# Designing an antibody against the molybdopterin synthase sulfur carrier subunit

The most distinctive residue of this site is the glycine at the very end of the target chain. The target is the molybdopterin synthase sulfur carrier subunit, which uses that glycine to carry sulfur for molybdenum cofactor synthesis. The binder is an antibody Fv. All structures and binding effects described here come from computation, not experiment.

Target sequence: MIKVLFFAQIREIIGESSLELQAQGQSISELLRNLSQRNSRFALALQDKKVLCSVNKVLVDELYIIQDGDEVAFFPPVTGG

Starting antibody: VH: QVQLVQSGGGVVQPGRSLKLSCLASGYTRSVISLNWVKQRPGRGLEWIGRIFVKKDTTHYNQDFKDRFTISRDKSKNTLYLQMNSLRPEDTAVYYCARMGLFSIDDWGQGTLVTVSS VL: DIQMTQSPSTLSASVGDRVTITCKASENISDALSWYQQKPGKAPKLLIYGADFLDTGVPSRFSGSGSGTDFTLTISSLQPDDFATYYCGQDESLVLTFGQGTKVEVK

A model of the two together, with the target as the first chain:
Amino acid sequence: MIKVLFFAQIREIIGESSLELQAQGQSISELLRNLSQRNSRFALALQDKKVLCSVNKVLVDELYIIQDGDEVAFFPPVTGG
Amino acid sequence: QVQLVQSGGGVVQPGRSLKLSCLASGYTRSVISLNWVKQRPGRGLEWIGRIFVKKDTTHYNQDFKDRFTISRDKSKNTLYLQMNSLRPEDTAVYYCARMGLFSIDDWGQGTLVTVSS
Amino acid sequence: DIQMTQSPSTLSASVGDRVTITCKASENISDALSWYQQKPGKAPKLLIYGADFLDTGVPSRFSGSGSGTDFTLTISSLQPDDFATYYCGQDESLVLTFGQGTKVEVK
């Protein structure tokens, strides 16, 4: 089981702040593809934007391999200072 | 575990200057910025300013911008607050605080500054 | 700057009570809202981030809700350890701001 968190406009479009699912052994890119297939809101939120990802509050790329118990977050780019 | 260890406080007369230090160690999470926060006795939290760790750009609360300067020494992993022209209302505990991806997720222990004649 | 207004300023409660604290932002901050707990003589401690996510080790009796401008912190059944001052804080803008605080004290 992993927990997936959504922030900002990703959360708003999906209509959920988090969900739990099995994704151990998948890459972040595979998880994104699978989430995007759930319904049109997921597809819109995750496919049409430059989405950032973290695992356990560490920024990662799409090649990261998900481990059991990971907390995966998807969020938009922040405005720089 | 990340720790923020503060030093440099004390009792000073009005009009004097003081430089506070905050040693940061053990980062295991992504860090976006380092921050200073003021808390007067019995009062709430007041953000002073921040320094972004990638570019060393700074942003300030306008109430402090003219007298307080934030800097850091990357080689010493130390954040600084330079406070000039101190006034009695600057008497407070000063916290350094780490901003991660989503929140301020770590705080120093606080440094007391007393400005008294 | 984005102003954060908490209410109430002080709240008297007994162990076991349901406690609700509100925080209102002067403009839309989406979900960029955190809740902090502070006990006398101690640094603040993160409780909730992203409006409704509990930080690691925070008891499940704490919960957060809201988005946009209106946010709520709830303690479902107040415990002795929960008498403290609570602050909301936003990080939507480059300038961070905090609510003025809510002191939860023994009735």

Numbering runs sequentially along each chain, without an antibody numbering scheme.

The terminal glycine is G81, closing the target's tail of V78, T79, G80 and G81. The site also includes a strand surface formed by L5, F7, A73 and F75, the helix residues R11 and E12, and a loop bearing K57, V58 and L59. Each variant is made from the incumbent, the best design so far, and compared with it.

## Heavy-chain T57Q with light-chain S30I and D31E

What happens when T57Q in CDR-H2 joins S30I and D31E in CDR-L1? Predicted affinity falls sharply, and the starting design remains the incumbent.

Heavy-chain T57 hydrogen-bonds to the backbone of target G81, whereas glutamine finds no lasting contact. Light-chain I30 rests against target A8 but cannot keep serine's hydrogen bond to E12. Light-chain E31 retains aspartate's other contacts yet loses the salt bridge to target R11, perhaps because it is longer. Any of these losses could contribute.

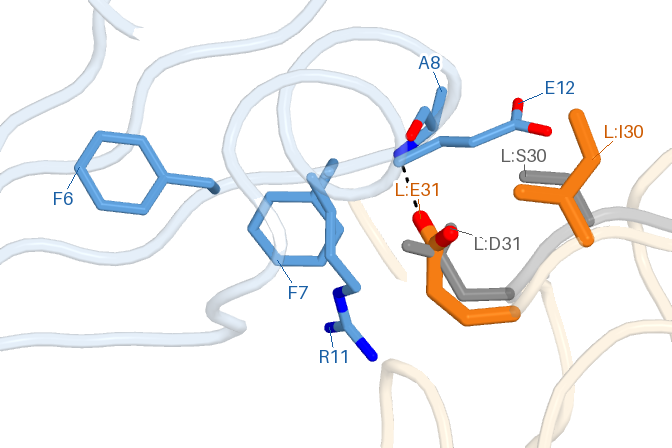
Light-chain D31E and S30I near target F7, A8, R11 and E12, with old side chains gray, new ones orange and target residues blue. The close-ups each come from a single predicted structure, whose polar contacts are dashed; some don't hold up in repeat predictions, and the text doesn't count them.

## Heavy-chain R50K and F52Y with light-chain E92Y

How does the antibody fare with R50K and F52Y in CDR-H2 and E92Y in CDR-L3? This variant is a better predicted binder and becomes the incumbent, with all three swaps.

The contacts do not explain the gain. Heavy-chain Y52 lies against target G81 as phenylalanine did, and the other two positions hold no stable contact before or after. Heavy-chain T57 even loses its hydrogen bond to G81, which suggests that bond is dispensable.

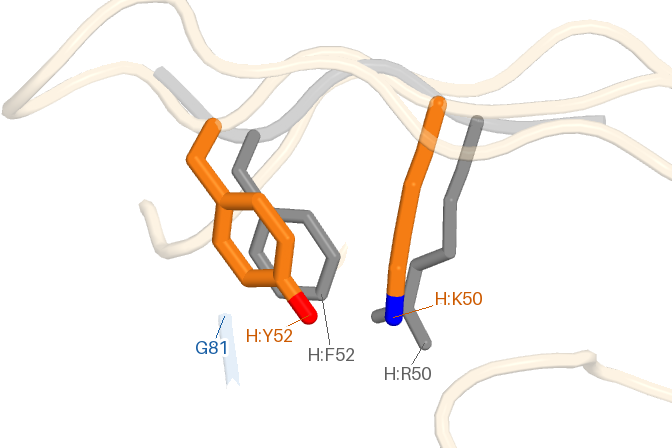
Heavy-chain F52Y and R50K beside target G81.

## Heavy-chain H59A

What does H59A do in CDR-H2? Predicted binding is about the same, so the swap is not kept.

Neither histidine nor alanine engages the target consistently, and the ring appears to add little to this interface.

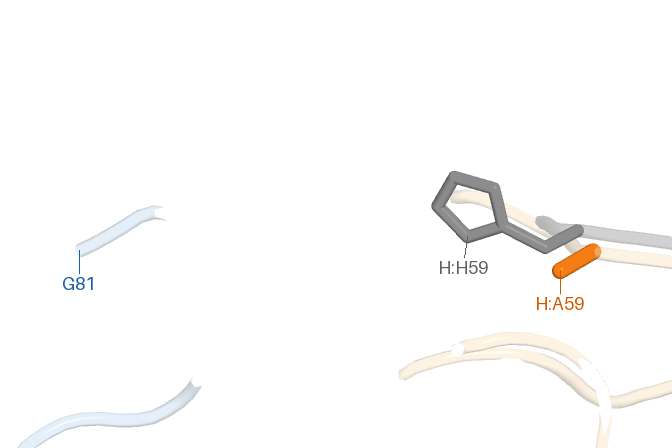
Heavy-chain H59A with target G81.

## Heavy-chain R29S and T57I with light-chain G50E

What comes of combining R29S in CDR-H1, T57I in CDR-H2 and G50E in CDR-L2? The variant is expected to be a much weaker binder and is set aside.

The model cannot place it reliably on the target, so its contacts are unknown. In the incumbent, heavy-chain R29 leans on target K57 despite their like charges, heavy-chain T57 is unengaged, and light-chain G50 hydrogen-bonds through its backbone to target R11. Serine would remove packing along with the repulsion, and glutamate might crowd the space glycine leaves, but the effects cannot be separated.

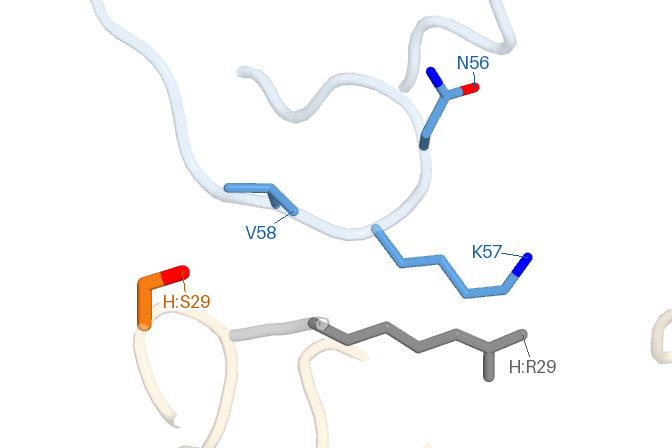
Heavy-chain R29S, with the variant laid onto the earlier design's pose, near target N56, K57 and V58.

## Heavy-chain Y52N with light-chain D31Y and F53L

Where do Y52N in CDR-H2, D31Y in CDR-L1 and F53L in CDR-L2 take the design? Predicted binding is weaker, and the incumbent stays.

Heavy-chain N52 only grazes the tail where tyrosine rested on G81. Light-chain Y31 sits against target R11 and E12, giving up aspartate's salt bridge, its hydrogen bond to the A8 backbone and its contact with F7. Light-chain F53 spans target L5, F7, R11 and S17, while the smaller leucine reaches only L5 and F7. Light-chain Y49 also loses a hydrogen bond to target E71. New contacts from heavy-chain I32 and K50 to G81 apparently do not compensate.

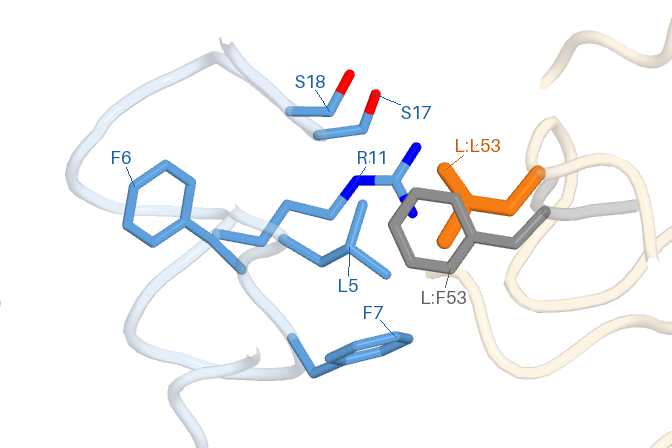
Light-chain F53L beside target L5, F7, R11 and S17.

## Heavy-chain M99F

What follows from M99F in CDR-H3? Predicted affinity rises, and the swap enters the incumbent.

Methionine has no lasting hold on the target, but phenylalanine settles against G81. Heavy-chain I32 now touches G81 too, and heavy-chain S33 and K50 hydrogen-bond to its backbone. Glycine offers no side chain to grip, so a plausible reading is that the rigid ring walls in the tail and holds it where polar groups can reach its backbone.

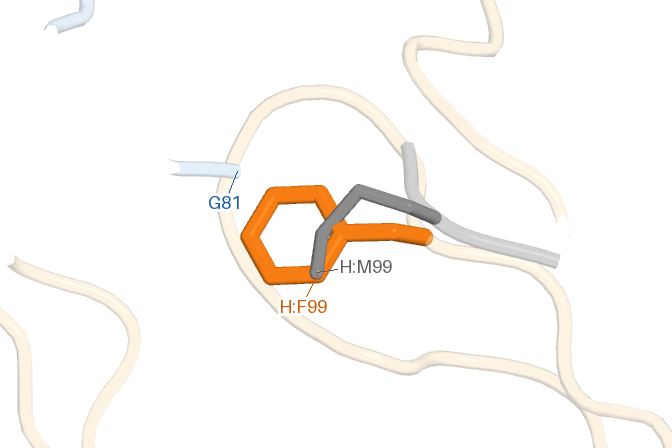
Heavy-chain M99F next to target G81.

## Light-chain D31A, Y49G and L94T

How does the light chain respond to D31A in CDR-L1, Y49G in the framework and L94T in CDR-L3? The result is a far poorer predicted binder, and none of the swaps is retained.

Alanine at light-chain 31 lacks the carboxylate that bonded to target R11 and A8, and merely brushes that region. Glycine removes the light-chain Y49 ring that lay against target F7 and K57, along with its hydrogen bond to K57. Light-chain 94 only skims the tail either way, so the first two swaps are the likelier causes. Light-chain D55 gains a salt bridge to K57 and S67 a hydrogen bond to E12, while heavy-chain L101 loses target L59.

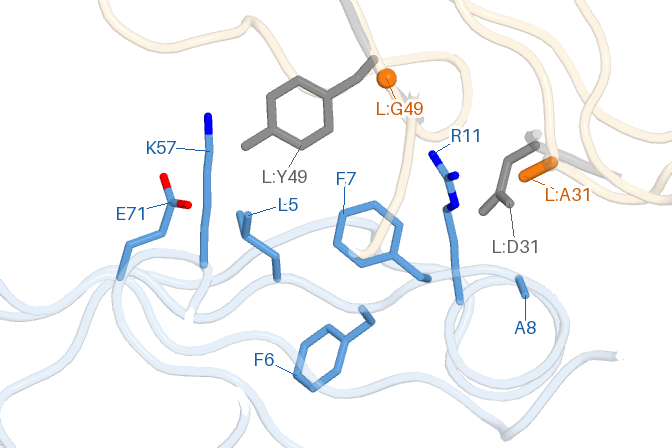
Light-chain D31A and Y49G near target F7, A8, R11 and K57.

## Heavy-chain T57E

What is the effect of T57E in CDR-H2? Predicted affinity holds roughly level, and threonine stays.

Neither side chain keeps contact with the target, so the added charge has no evident partner. This tolerance hints that the earlier variants with T57Q and T57I suffered mainly from their other swaps.

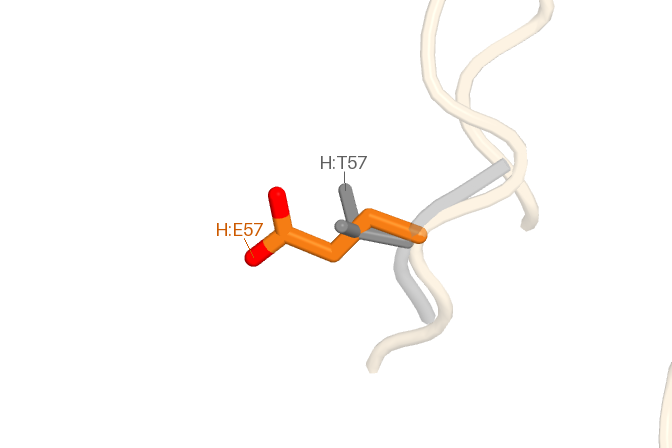
Heavy-chain T57E, with no target residue close enough to be drawn.

## Heavy-chain I32F, Y52H and F99N

What if all three heavy-chain loops change, through I32F, Y52H and F99N? Predicted binding is much weaker, leaving the incumbent in place.

Heavy-chain I32 lies against target V78 and G81, and F99 against G81, but both replacements lose their hold. Position 52 touches the tail only lightly with either ring. Hydrogen bonds also vanish from heavy-chain K50 to G81, heavy-chain S30 to target K57 and light-chain S30 to target E12, although some contacts with L5, K57 and F75 appear. The enclosure around the tail seems to come apart, though no single swap can be blamed.

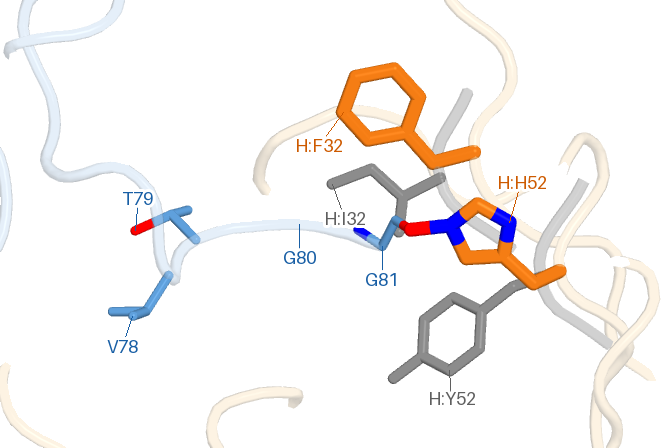
Heavy-chain I32F and Y52H beside target V78, T79, G80 and G81.

## Heavy-chain S30L and F102L with light-chain Y49F

What do S30L in CDR-H1, F102L in CDR-H3 and framework Y49F do together? Predicted affinity falls steeply, and the variant is dropped.

No trustworthy binding arrangement emerges, so only the old contacts offer clues. Heavy-chain S30 hydrogen-bonds to the backbone of target K57 and L59, heavy-chain F102 covers F7, A73 and F75, and light-chain Y49 hydrogen-bonds to K57. The swaps remove two hydroxyls and an aromatic ring, and any of these could matter.

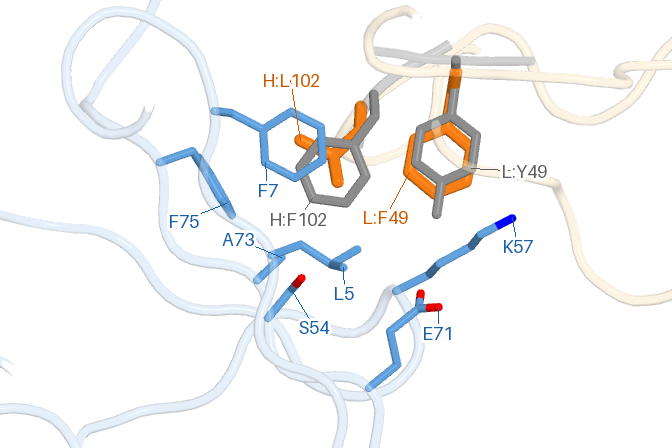
Light-chain Y49F and heavy-chain F102L near target F7, K57, A73 and F75.

## Heavy-chain F102W

How does F102W play out in CDR-H3? This variant is expected to be a weaker binder, so phenylalanine remains.

Tryptophan keeps the contacts with target F7, A73 and F75 and adds S54, but heavy-chain I32 slips away from G81. The larger ring may shift the antibody enough to loosen its fit on the tail. Touching more of the target at one position need not improve the whole interface.

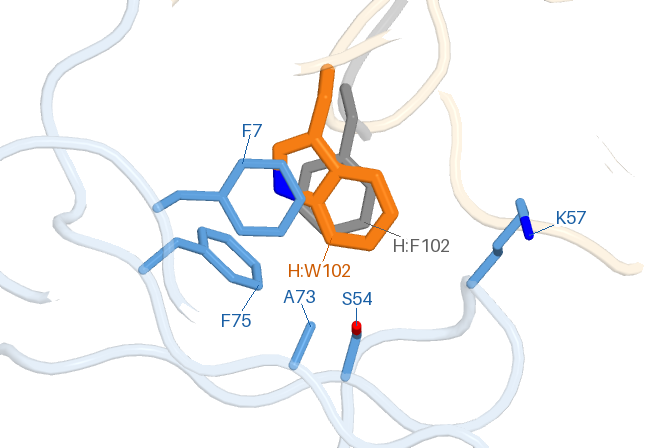
Heavy-chain F102W with target F7, S54, A73 and F75.

## Light-chain G50Q

What does G50Q bring to CDR-L2? It gives a much poorer predicted binder, and glycine is kept.

The backbone hydrogen bond to target R11 survives, but other contacts go. Heavy-chain F102 loses target A73, light-chain Y49 loses F7, and light-chain S30 loses its hydrogen bond to E12. A side chain here probably obstructs a close approach, which would also fit the earlier variant containing G50E.

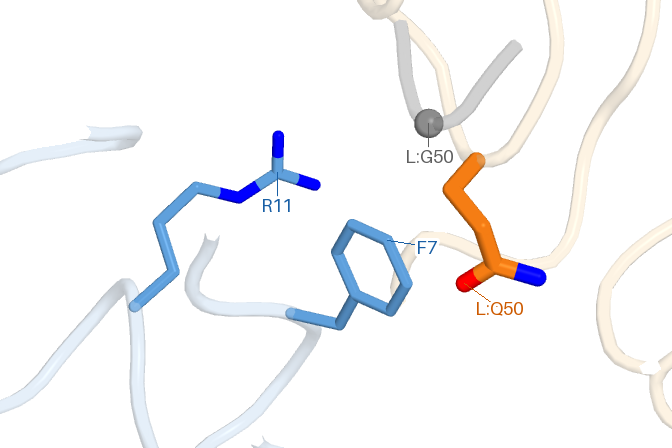
Light-chain G50Q near target F7 and R11.

## Heavy-chain Y52K with light-chain A32D and D91G

What results from Y52K in CDR-H2, A32D in CDR-L1 and D91G in CDR-L3? Predicted binding is stronger, and all three swaps pass into the incumbent.

Where tyrosine only brushed the tail, heavy-chain K52 hydrogen-bonds to the backbone of target T79 and G80. Lysine's long, flexible arm is well suited to reaching backbone carbonyls. Light-chain 91 keeps its backbone-to-backbone hydrogen bond with G81, and losing aspartate may ease repulsion from the target's terminal carboxylate. Light-chain 32 stays unengaged. The lysine is the most visible change, but it is not tested alone.

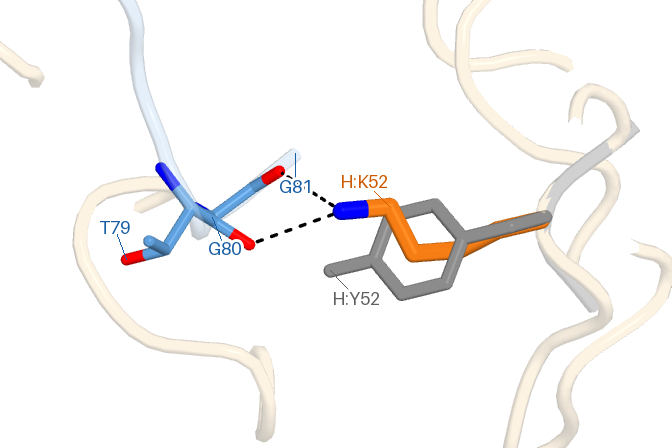
Heavy-chain Y52K beside target T79, G80 and G81.

## Heavy-chain T28V

What does T28V change in CDR-H1? Predicted affinity is essentially unchanged, and the swap is not adopted.

Threonine and valine have similar shapes, and both just graze target V58. Trading a hydroxyl for a methyl group seems to matter little at this edge.

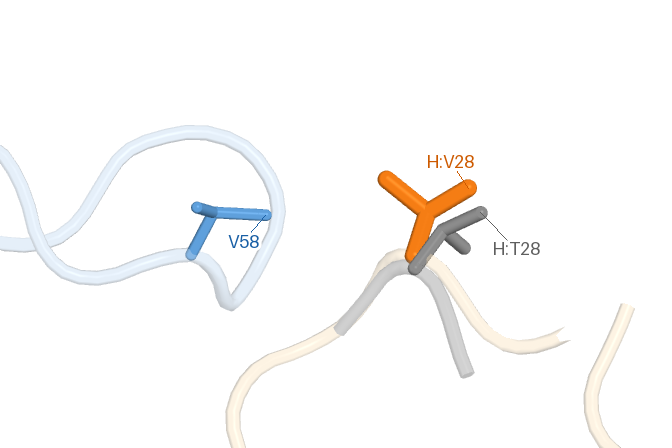
Heavy-chain T28V near target V58.

## Heavy-chain F102V

How does the design do with F102V in CDR-H3? Predicted affinity falls, and the incumbent stands.

Valine reaches target F7 but not A73 or F75. Neighboring heavy-chain L101 picks up F75, apparently without making up the loss. Since tryptophan is also a poorer predicted binder, this patch seems to select for size and shape as well as hydrophobicity.

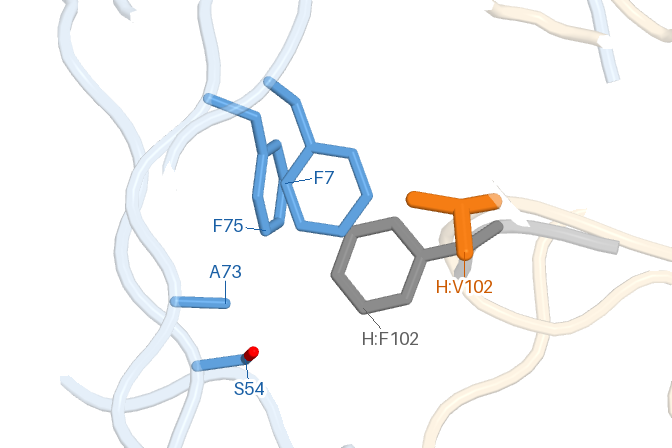
Heavy-chain F102V with target F7, A73 and F75.

## Heavy-chain S30D

What does S30D do in CDR-H1? Predicted binding is much as before, so serine stays.

Aspartate preserves the hydrogen bonds to the backbone of target K57 and L59 and adds contact with V58. Either small polar residue appears able to do this job.

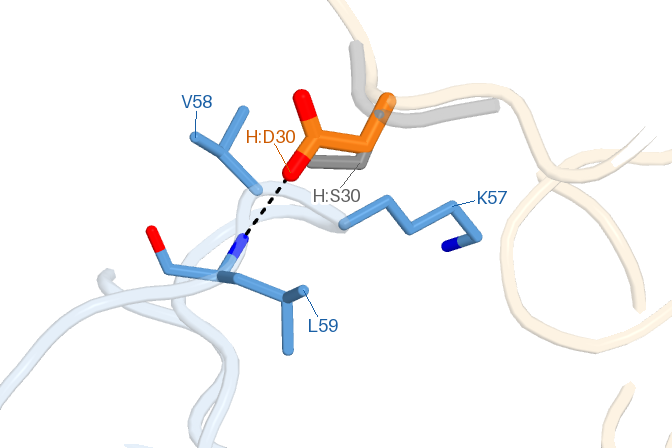
Heavy-chain S30D beside target K57, V58 and L59.

## The final design

The best design is the variant that introduced heavy-chain Y52K with light-chain A32D and D91G. Relative to the start, it carries heavy-chain R50K, F52K and M99F and light-chain A32D, D91G and E92Y. It is expected to be a far stronger binder than the starting antibody, and its interface is modelled with confidence.

Final antibody: VH: QVQLVQSGGGVVQPGRSLKLSCLASGYTRSVISLNWVKQRPGRGLEWIGKIKVKKDTTHYNQDFKDRFTISRDKSKNTLYLQMNSLRPEDTAVYYCARFGLFSIDDWGQGTLVTVSS VL: DIQMTQSPSTLSASVGDRVTITCKASENISDDLSWYQQKPGKAPKLLIYGADFLDTGVPSRFSGSGSGTDFTLTISSLQPDDFATYYCGQGYSLVLTFGQGTKVEVK

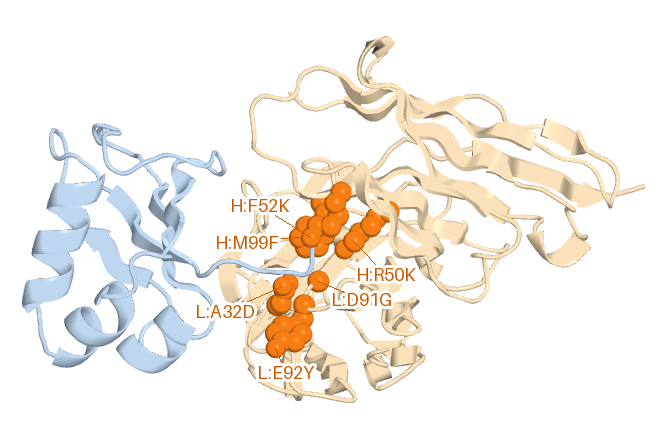
The whole final complex, with the target pale blue, the binder pale orange and side chains that differ from the start as orange spheres.

## What this target wants from a binder

At the target's tail, the predictions favor nonpolar walls combined with hydrogen bonds to the backbone. Heavy-chain I32 and F99 supply the walls, while heavy-chain S33, K50 and K52 and the backbone of light-chain G91 supply the bonds. Of these, only F99 has its benefit shown by a single swap.

On the strand surface, they favor phenylalanine at heavy-chain 102 over both a larger and a smaller residue. Light-chain Y49 and F53 add aromatic cover around target F7, and light-chain D31 and D52 pair short acidic side chains with R11. Support for Y49, F53 and D31 comes from combined swaps, and D52 is never varied. Along the K57 loop, a small polar residue at heavy-chain 30 bonds to the backbone, with heavy-chain R29 and L101 lying against K57.

The predictions argue against adding a side chain at light-chain G50, resizing heavy-chain F102, or stripping away the groups that hold target R11 and the tail. Heavy-chain 28, 57 and 59 tolerate the single swaps tried but offer no predicted gain.